User: The target is translation initiation factor IF-1 from Verrucomicrobiota.

Target sequence: MRGVTENFALDARLTAVLNNTAFRAELANGHAFTAFAGRDDEPRAAGLVPGARVRVEMSPYDMSRGRILFEEKAKT

Starting antibody Fv, with each chain numbered sequentially: VH: EVQLLESGPELVRLGASVKVSCKASGYTSTDNNMYWVKQSHGKSLEWIGYIDPEDGFTSYNQKFKGKATLTVDKSSSTAFMHLNSLTSEDSAVYYCARFLLGSRSNLQEDYWGQGTSVTVSS VL: DIVMTQAAPSVPVTPGESVSISCRSSKSLTTFFGLTFLYWFLQRPGQSPQLLIYRASNRYSGVPDRFSGSGSGTAFTLRISKVEAEDVGVYYCMQLLEEPLTFGGGTKLDVK

This is the structural model for those sequences.
Amino acid sequence: MRGVTENFALDARLTAVLNNTAFRAELANGHAFTAFAGRDDEPRAAGLVPGARVRVEMSPYDMSRGRILFEEKAKT
Amino acid sequence: EVQLLESGPELVRLGASVKVSCKASGYTSTDNNMYWVKQSHGKSLEWIGYIDPEDGFTSYNQKFKGKATLTVDKSSSTAFMHLNSLTSEDSAVYYCARFLLGSRSNLQEDYWGQGTSVTVSS
Amino acid sequence: DIVMTQAAPSVPVTPGESVSISCRSSKSLTTFFGLTFLYWFLQRPGQSPQLLIYRASNRYSGVPDRFSGSGSGTAFTLRISKVEAEDVGVYYCMQLLEEPLTFGGGTKLDVK
Repeated sequence: MRGVTENFALDARLTAVLNNTAFRAELANGHAFTAFAGRDDEPRAAGLVPGARVRVEMSPYDMSRGRILFEEKAKT
Repeated sequence: EVQLLESGPELVRLGASVKVSCKASGYTSTDNNMYWVKQSHGKSLEWIGYIDPEDGFTSYNQKFKGKATLTVDKSSSTAFMHLNSLTSEDSAVYYCARFLLGSRSNLQEDYWGQGTSVTVSS
Repeated sequence: DIVMTQAAPSVPVTPGESVSISCRSSKSLTTFFGLTFLYWFLQRPGQSPQLLIYRASNRYSGVPDRFSGSGSGTAFTLRISKVEAEDVGVYYCMQLLEEPLTFGGGTKLDVK
């Protein structure tokens, strides 16, 4: 198996707002990183504040940042 | 609709512990964090921390690490705050509260328990 | 930690008059894109706090339009026009920009 290390999704908490699409966040183990939203998700990210629960996509090659996953945006 | 009902007043001795409860009704307790806030008599409000009622994730104000422990019982929709090694500085009213955190369009919810008075005596 | 300062611990007011309550923060609560993470609460005597204003200038549901919030950066104002007897209580500002969440010391509205 080549060293394919897939991105993985983790639960995180936002601890500070940096701007409309970027936030300080922590994993359950206390690891701090920058969570960010993609351009298409800016409206959904703009109201997030400290304490918000988010899932983030992270690369094992760069645990200093993670992309917020806005899954389940459409519930029927 | 949402109601937060806290446990009754507590009179406790120096060095003892106390556990304050906060029972939520009207919504599932898993939809938002439960915040805890301290109000010393004649003084401002202090954020203690919050707990995610779904998975028990906690965040604490550094000032209260080691003093306060937050837990939940999902089956009873009840959050708890445990205060250890009580001193006179711990005498206060303690609130549980739920906010929607800066929702995408507006802040829709703002719910507070009635407050629990804790008095520490020698 | 962000320090929130309400310099006036009490403000006297006569019913029907307008009043302003000030709050300052030790750090800008305004992001680069103009969002401001400042909140105002009222605690009436014997009651729990209740939200009045979110994100500096937006009235929470059910809050009368005589309440208005303004300011950005590090300086904020809650204005109450035509004060009524029911407006008595302590007004707190709070920041929700970063943990730990912090409150101002409160300003008591003393209705004469």

Advisor: All the structures and binding outcomes here come from computation, and none is a measurement.

User: How does light-chain F33W look for binding?

Advisor: Unremarkable, with predicted binding about the same. In CDR-L1, the tryptophan rests against target N19 and N20. The starting design has no reliable pose to compare contacts with, and it remains the running best.

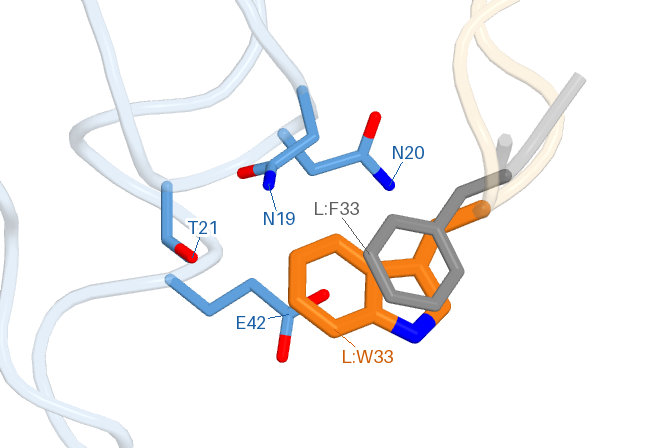
Light-chain F33W with target N19, N20, T21 and E42, showing the old side chain in gray, the new one in orange and target residues in blue. Throughout, dashed lines are the polar contacts of just the one model drawn; the text goes by what most predictions agree on, which may be fewer bonds.

User: Would ordering light-chain F37Y give me a better binder than I have now?

Advisor: Yes, a better binder is predicted. The complex now has a well-defined pose, with this CDR-L1 tyrosine against target V17 and V49. Tyrosine keeps a ring suited to those valines and adds a hydroxyl, which may suit a partly exposed site. F37Y is carried forward in the running best.

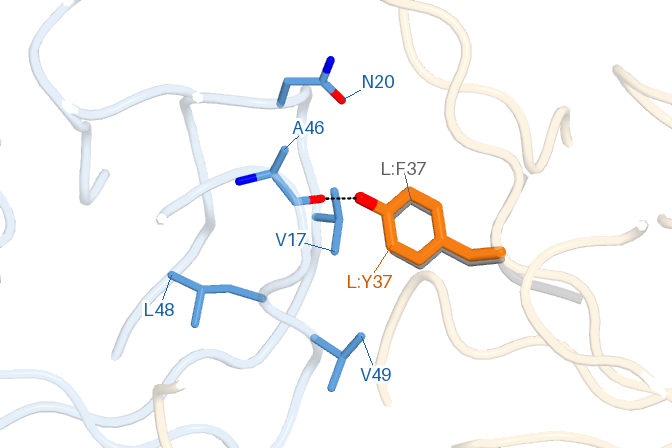
Light-chain F37Y with target V17, N20, A46, L48 and V49.

User: In which direction does light-chain F33L push binding?

Advisor: Nowhere much; modelled binding stays put. Leucine lies against target N20 just as phenylalanine does, so that contact seems not to need an aromatic ring. The running best keeps phenylalanine.

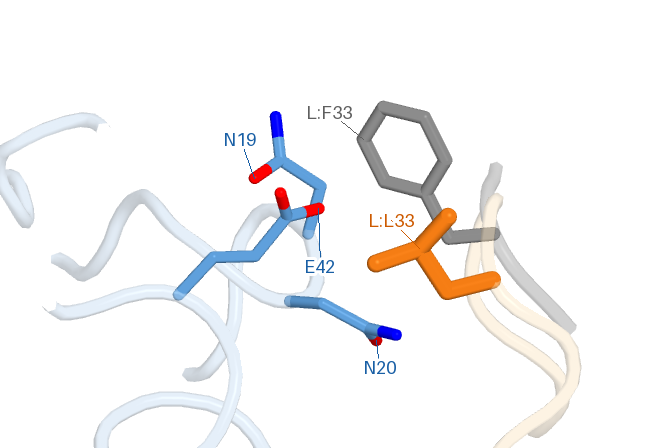
Light-chain F33L with target N19, N20 and E42.

User: Does light-chain L97Y leave affinity intact?

Advisor: No, predicted affinity drops sharply. In the running best, this CDR-L3 leucine sits against target V17, and their backbones share a hydrogen bond. With tyrosine, the antibody cannot be placed reliably. The larger ring may not fit where the two backbones meet, so leucine stays.

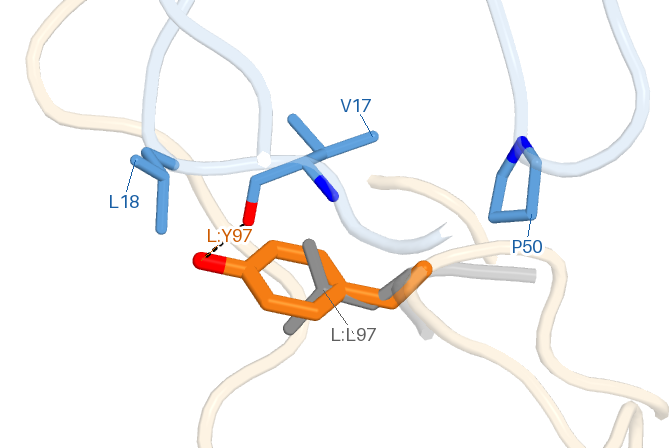
Light-chain L97Y with target V17, L18 and P50.

User: Does heavy-chain S103V make the association with the target less stable?

Advisor: No, computed stability is about the same. The CDR-H3 serine only grazes target L48, whereas valine nestles against L48 and F70. The added hydrophobic contact brings no clear benefit, and the substitution is not kept.

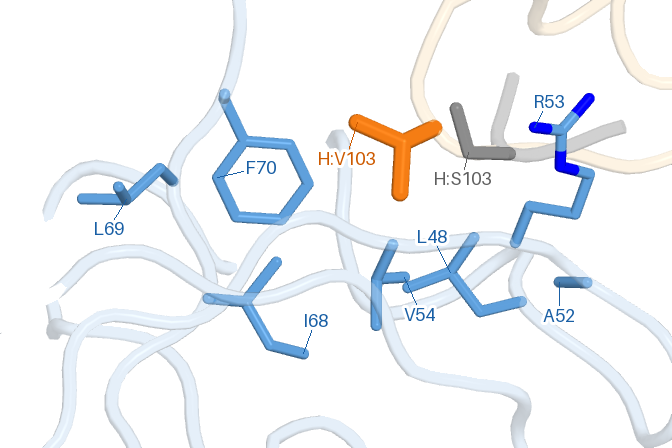
Heavy-chain S103V with target residues including L48, A52 and F70.

User: How does light-chain L97G look for binding?

Advisor: Poor; predicted binding deteriorates greatly. Leucine's packing and backbone hydrogen bond with target V17 give way to an uncertain pose. Glycine can make such a bond in principle, but it has no side chain and may leave the loop too flexible to hold the pairing. This candidate is dropped.

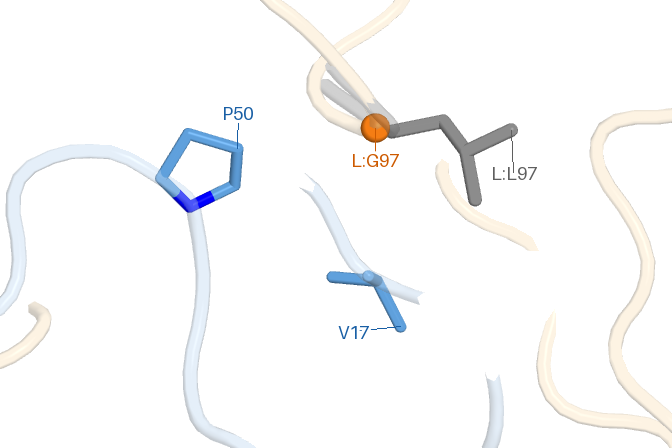
Light-chain L97G laid onto the earlier design's pose, with target V17 and P50.

User: Would heavy-chain Y50W give me a better binder than the running best?

Advisor: No, a worse binder is expected. The CDR-H2 tyrosine lies against target R13 and G51, while the tryptophan candidate has no dependable placement. Its double ring may be too bulky for this close approach to the target. Tyrosine stays.

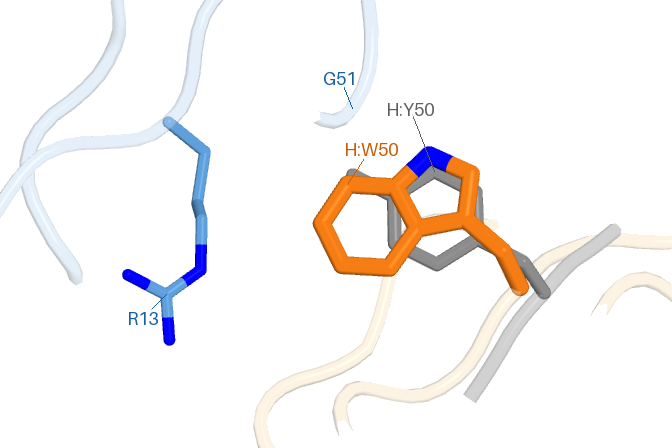
Heavy-chain Y50W with target R13 and G51.

User: Which way does heavy-chain Y50N push binding?

Advisor: Downward, in the prediction. The pose again becomes uncertain, and a short, polar asparagine probably cannot cover target R13 and G51 as tyrosine does. With both a larger and a smaller residue faring worse, the site seems to favor tyrosine's size and shape, and the running best retains it.

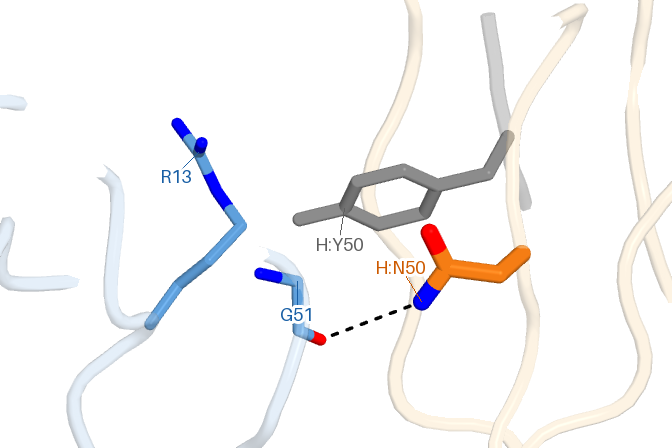
Heavy-chain Y50N with target R13 and G51.

User: Does light-chain F33I leave affinity intact?

Advisor: Yes, predicted affinity is essentially intact. Isoleucine takes over phenylalanine's contact with target N20. Tryptophan, leucine and isoleucine all prove about neutral here, suggesting a position that accepts various sizeable hydrophobic side chains. The running best is unchanged.

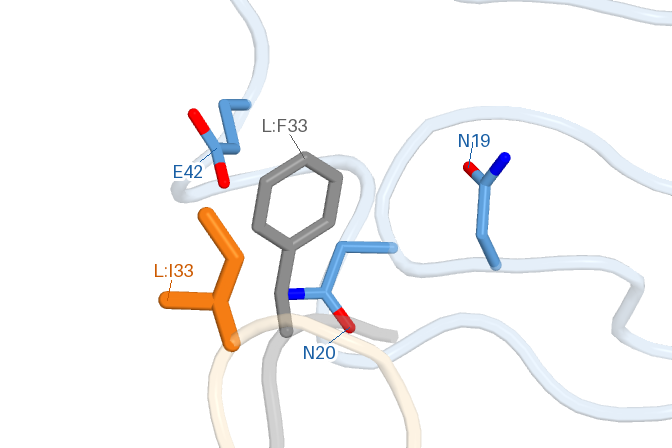
Light-chain F33I with target N19, N20 and E42.

User: Does heavy-chain G102Q make the association less stable?

Advisor: No, the modelled association becomes more stable. The CDR-H3 glycine just brushes target A52, and glutamine makes no consistent target contact, so the contacts do not explain the gain. Replacing glycine might restrain the loop in a useful shape. G102Q joins light-chain F37Y in the running best.

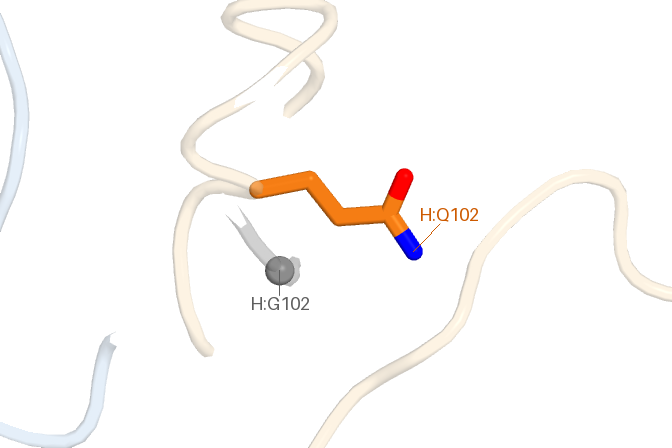
Heavy-chain G102Q with the old binder laid onto the new pose and no target residue close enough to draw.

User: How does heavy-chain N33R look for binding?

Advisor: Poor; computed binding deteriorates severely. This CDR-H1 asparagine hydrogen-bonds to the backbone of target G51, and with arginine no trustworthy pose emerges. A long, charged side chain probably cannot reproduce the geometry of that short polar link. Asparagine is retained.

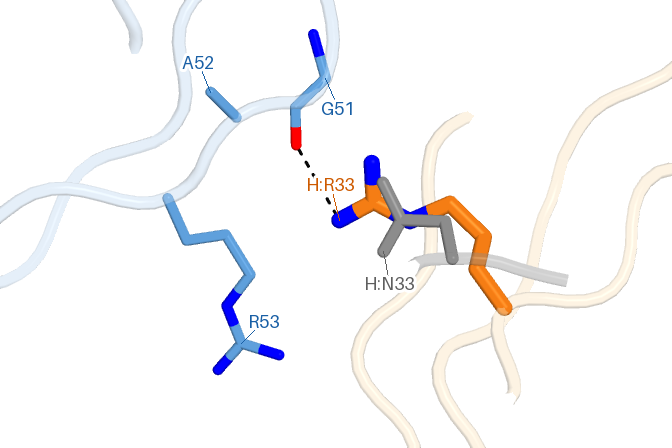
Heavy-chain N33R with target G51, A52 and R53.

User: Would ordering light-chain E99L get me a better binder?

Advisor: Yes, a far better one is predicted. The CDR-L3 glutamate forms a salt bridge with target R13, and meets target T15 through both packing and a hydrogen bond between backbones. Leucine gives up the salt bridge, preserves both T15 contacts and adds packing against target P50.

Covering proline's nonpolar ring plausibly outweighs the lost charge pair, since charged groups pay a price for shedding water. E99L is carried forward with the two earlier gains.

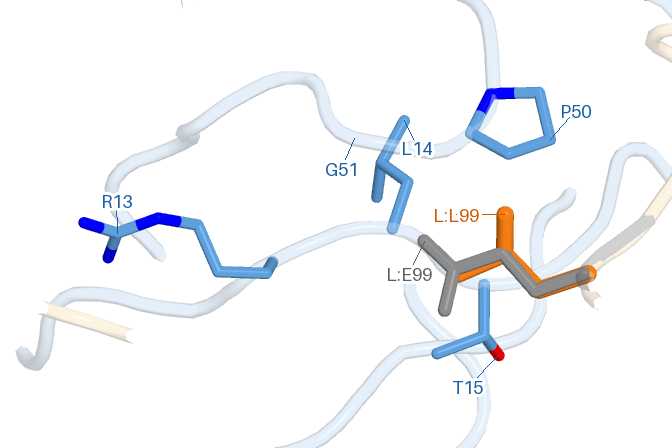
Light-chain E99L with target R13, L14, T15, P50 and G51.

User: In which direction does heavy-chain F57L push binding?

Advisor: Downward, as modelled. The CDR-H2 phenylalanine contacts target R13 and A28, but leucine keeps only A28. Elsewhere, R13 gains a hydrogen bond from heavy-chain N33 and packing from heavy-chain D52, apparently without making up the loss. A flat ring may suit arginine's broad side chain better, and phenylalanine stays.

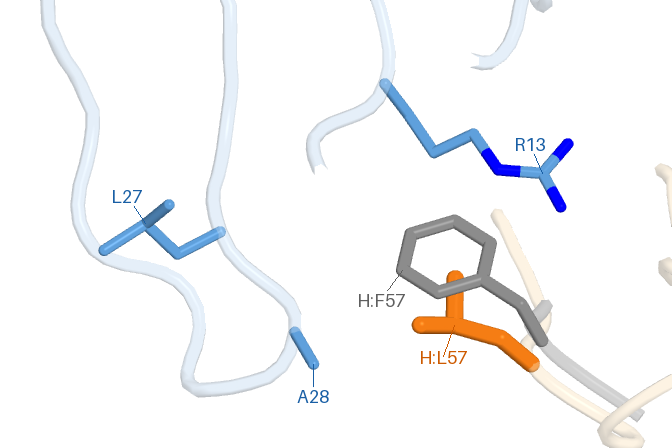
Heavy-chain F57L with target R13, L27 and A28.

User: Does the reversal, light-chain Y37F, leave affinity intact?

Advisor: No, expected affinity drops. Both rings sit against target V17 and V49, so those contacts do not account for the difference. The hydroxyl appears to help in this background too, perhaps through solvation or by supporting the loop. The running best keeps tyrosine.

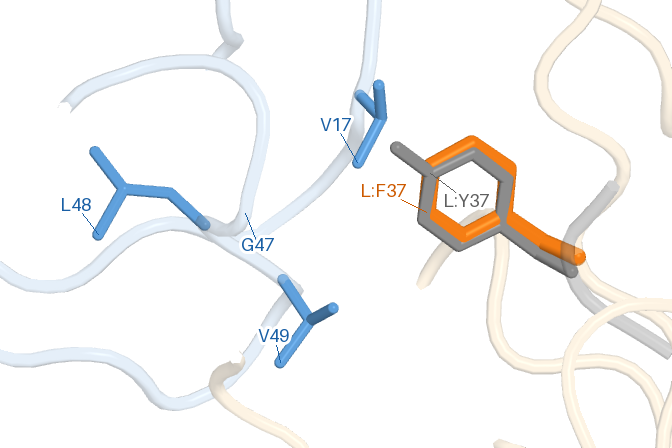
Light-chain Y37F with target V17, G47, L48 and V49.

User: Does heavy-chain E54A destabilize the association?

Advisor: No, predicted stability is about the same. The CDR-H2 glutamate forms a salt bridge with target R53, which alanine scarcely reaches. That charge pair seems to contribute little overall, as often happens where water competes for both partners. The substitution is not adopted.

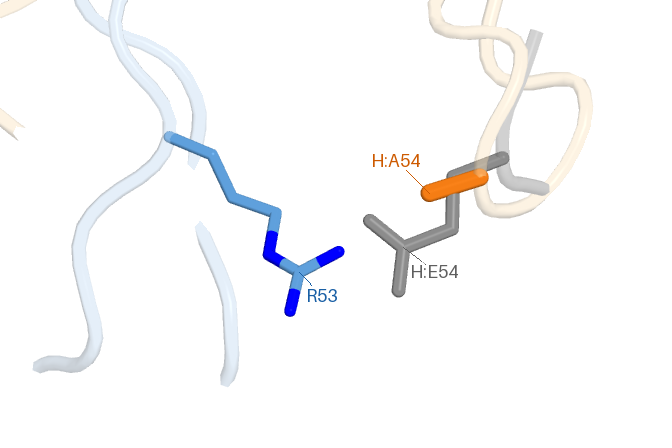
Heavy-chain E54A with target R53.

User: How does heavy-chain E54T look for binding?

Advisor: Unremarkable, with modelled binding roughly unchanged. Threonine also trades the salt bridge for a glancing contact with target R53, supporting the inference that the charge is dispensable. Glutamate remains in the running best.

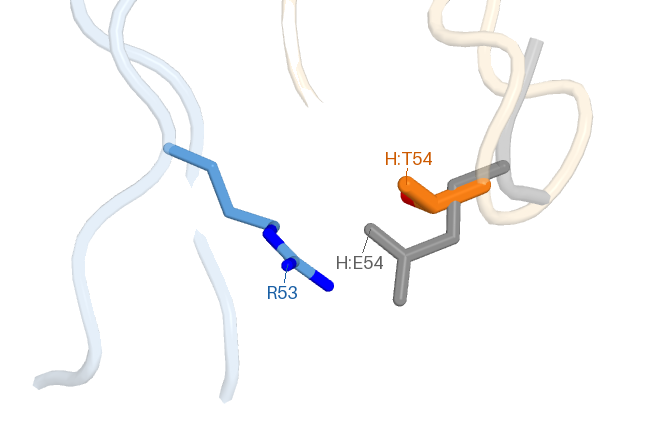
Heavy-chain E54T with target R53.

User: Would ordering heavy-chain N33A give me a better binder than I have now?

Advisor: No, a much worse one is predicted. Alanine loses asparagine's hydrogen bond to the backbone of target G51 and has no persistent target contact. Heavy-chain Y35 gains a hydrogen bond to the backbone of target P50, which does not rescue the candidate. Together with the arginine result, this suggests that asparagine's reach and polar tip both matter, and it stays.

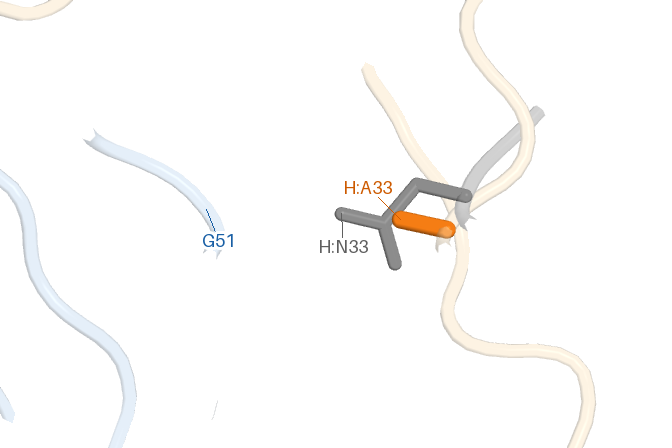
Heavy-chain N33A with target G51.

User: In which direction does light-chain L97I push binding?

Advisor: Neither way; computed binding stays about level. Isoleucine preserves the backbone hydrogen bond with target V17 but loses leucine's packing against it, so that packing seems expendable. Given the tyrosine and glycine results, a medium aliphatic side chain may serve mainly to hold the backbone in place. The running best keeps leucine.

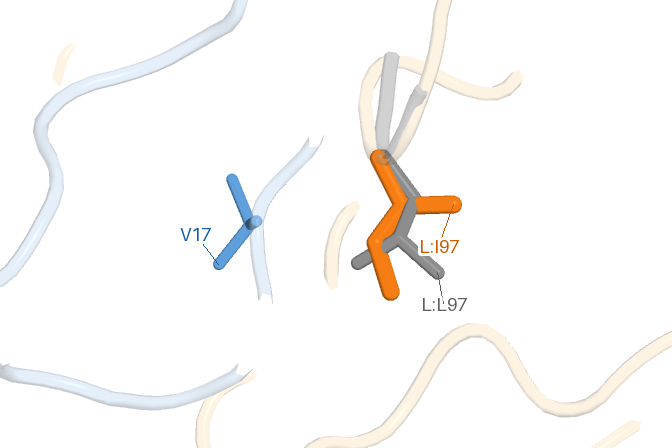
Light-chain L97I with target V17.

User: Which design is best overall?

Advisor: The one carrying light-chain F37Y, heavy-chain G102Q and light-chain E99L. It is predicted to bind far better than the start, with a confidently modelled interface.

Its sequence is: VH: EVQLLESGPELVRLGASVKVSCKASGYTSTDNNMYWVKQSHGKSLEWIGYIDPEDGFTSYNQKFKGKATLTVDKSSSTAFMHLNSLTSEDSAVYYCARFLLQSRSNLQEDYWGQGTSVTVSS VL: DIVMTQAAPSVPVTPGESVSISCRSSKSLTTFFGLTYLYWFLQRPGQSPQLLIYRASNRYSGVPDRFSGSGSGTAFTLRISKVEAEDVGVYYCMQLLELPLTFGGGTKLDVK

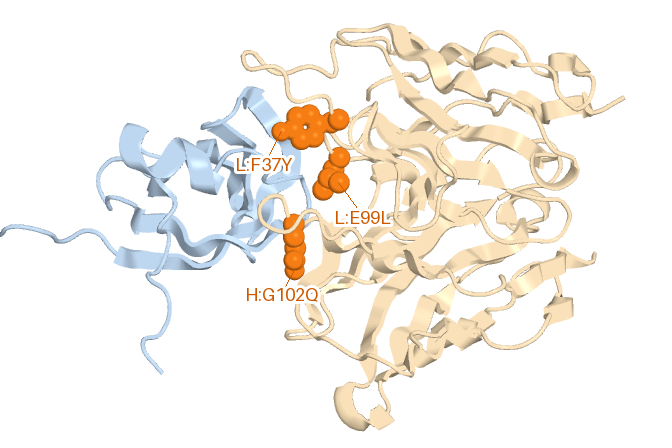
The whole final complex, with the target pale blue, the binder pale orange and side chains that differ from the start as orange spheres.

User: What does this target want from a binder?

Advisor: The predictions favor backbone pairing with nonpolar packing around it. Light-chain positions 97 and 99 hydrogen-bond to the backbone of target V17 and T15, respectively. Leucine or isoleucine suits 97, while leucine at 99 also covers target P50. Against target V17 and V49, light-chain 37 does better with tyrosine than phenylalanine.

On the heavy chain, they favor asparagine at 33 to bond with the backbone of target G51, tyrosine at 50 beside that glycine, and phenylalanine at 57 against target R13 and A28. Glutamine beats glycine at 102 despite lacking a lasting contact.

Light-chain 33 and heavy-chain 54 and 103 tolerate the substitutions tried, and the salt bridges from heavy-chain 54 and light-chain 99 appear unnecessary. The predictions argue against glycine or tyrosine at light-chain 97, markedly larger or smaller residues at heavy-chain 33 and 50, and losing the ring at heavy-chain 57.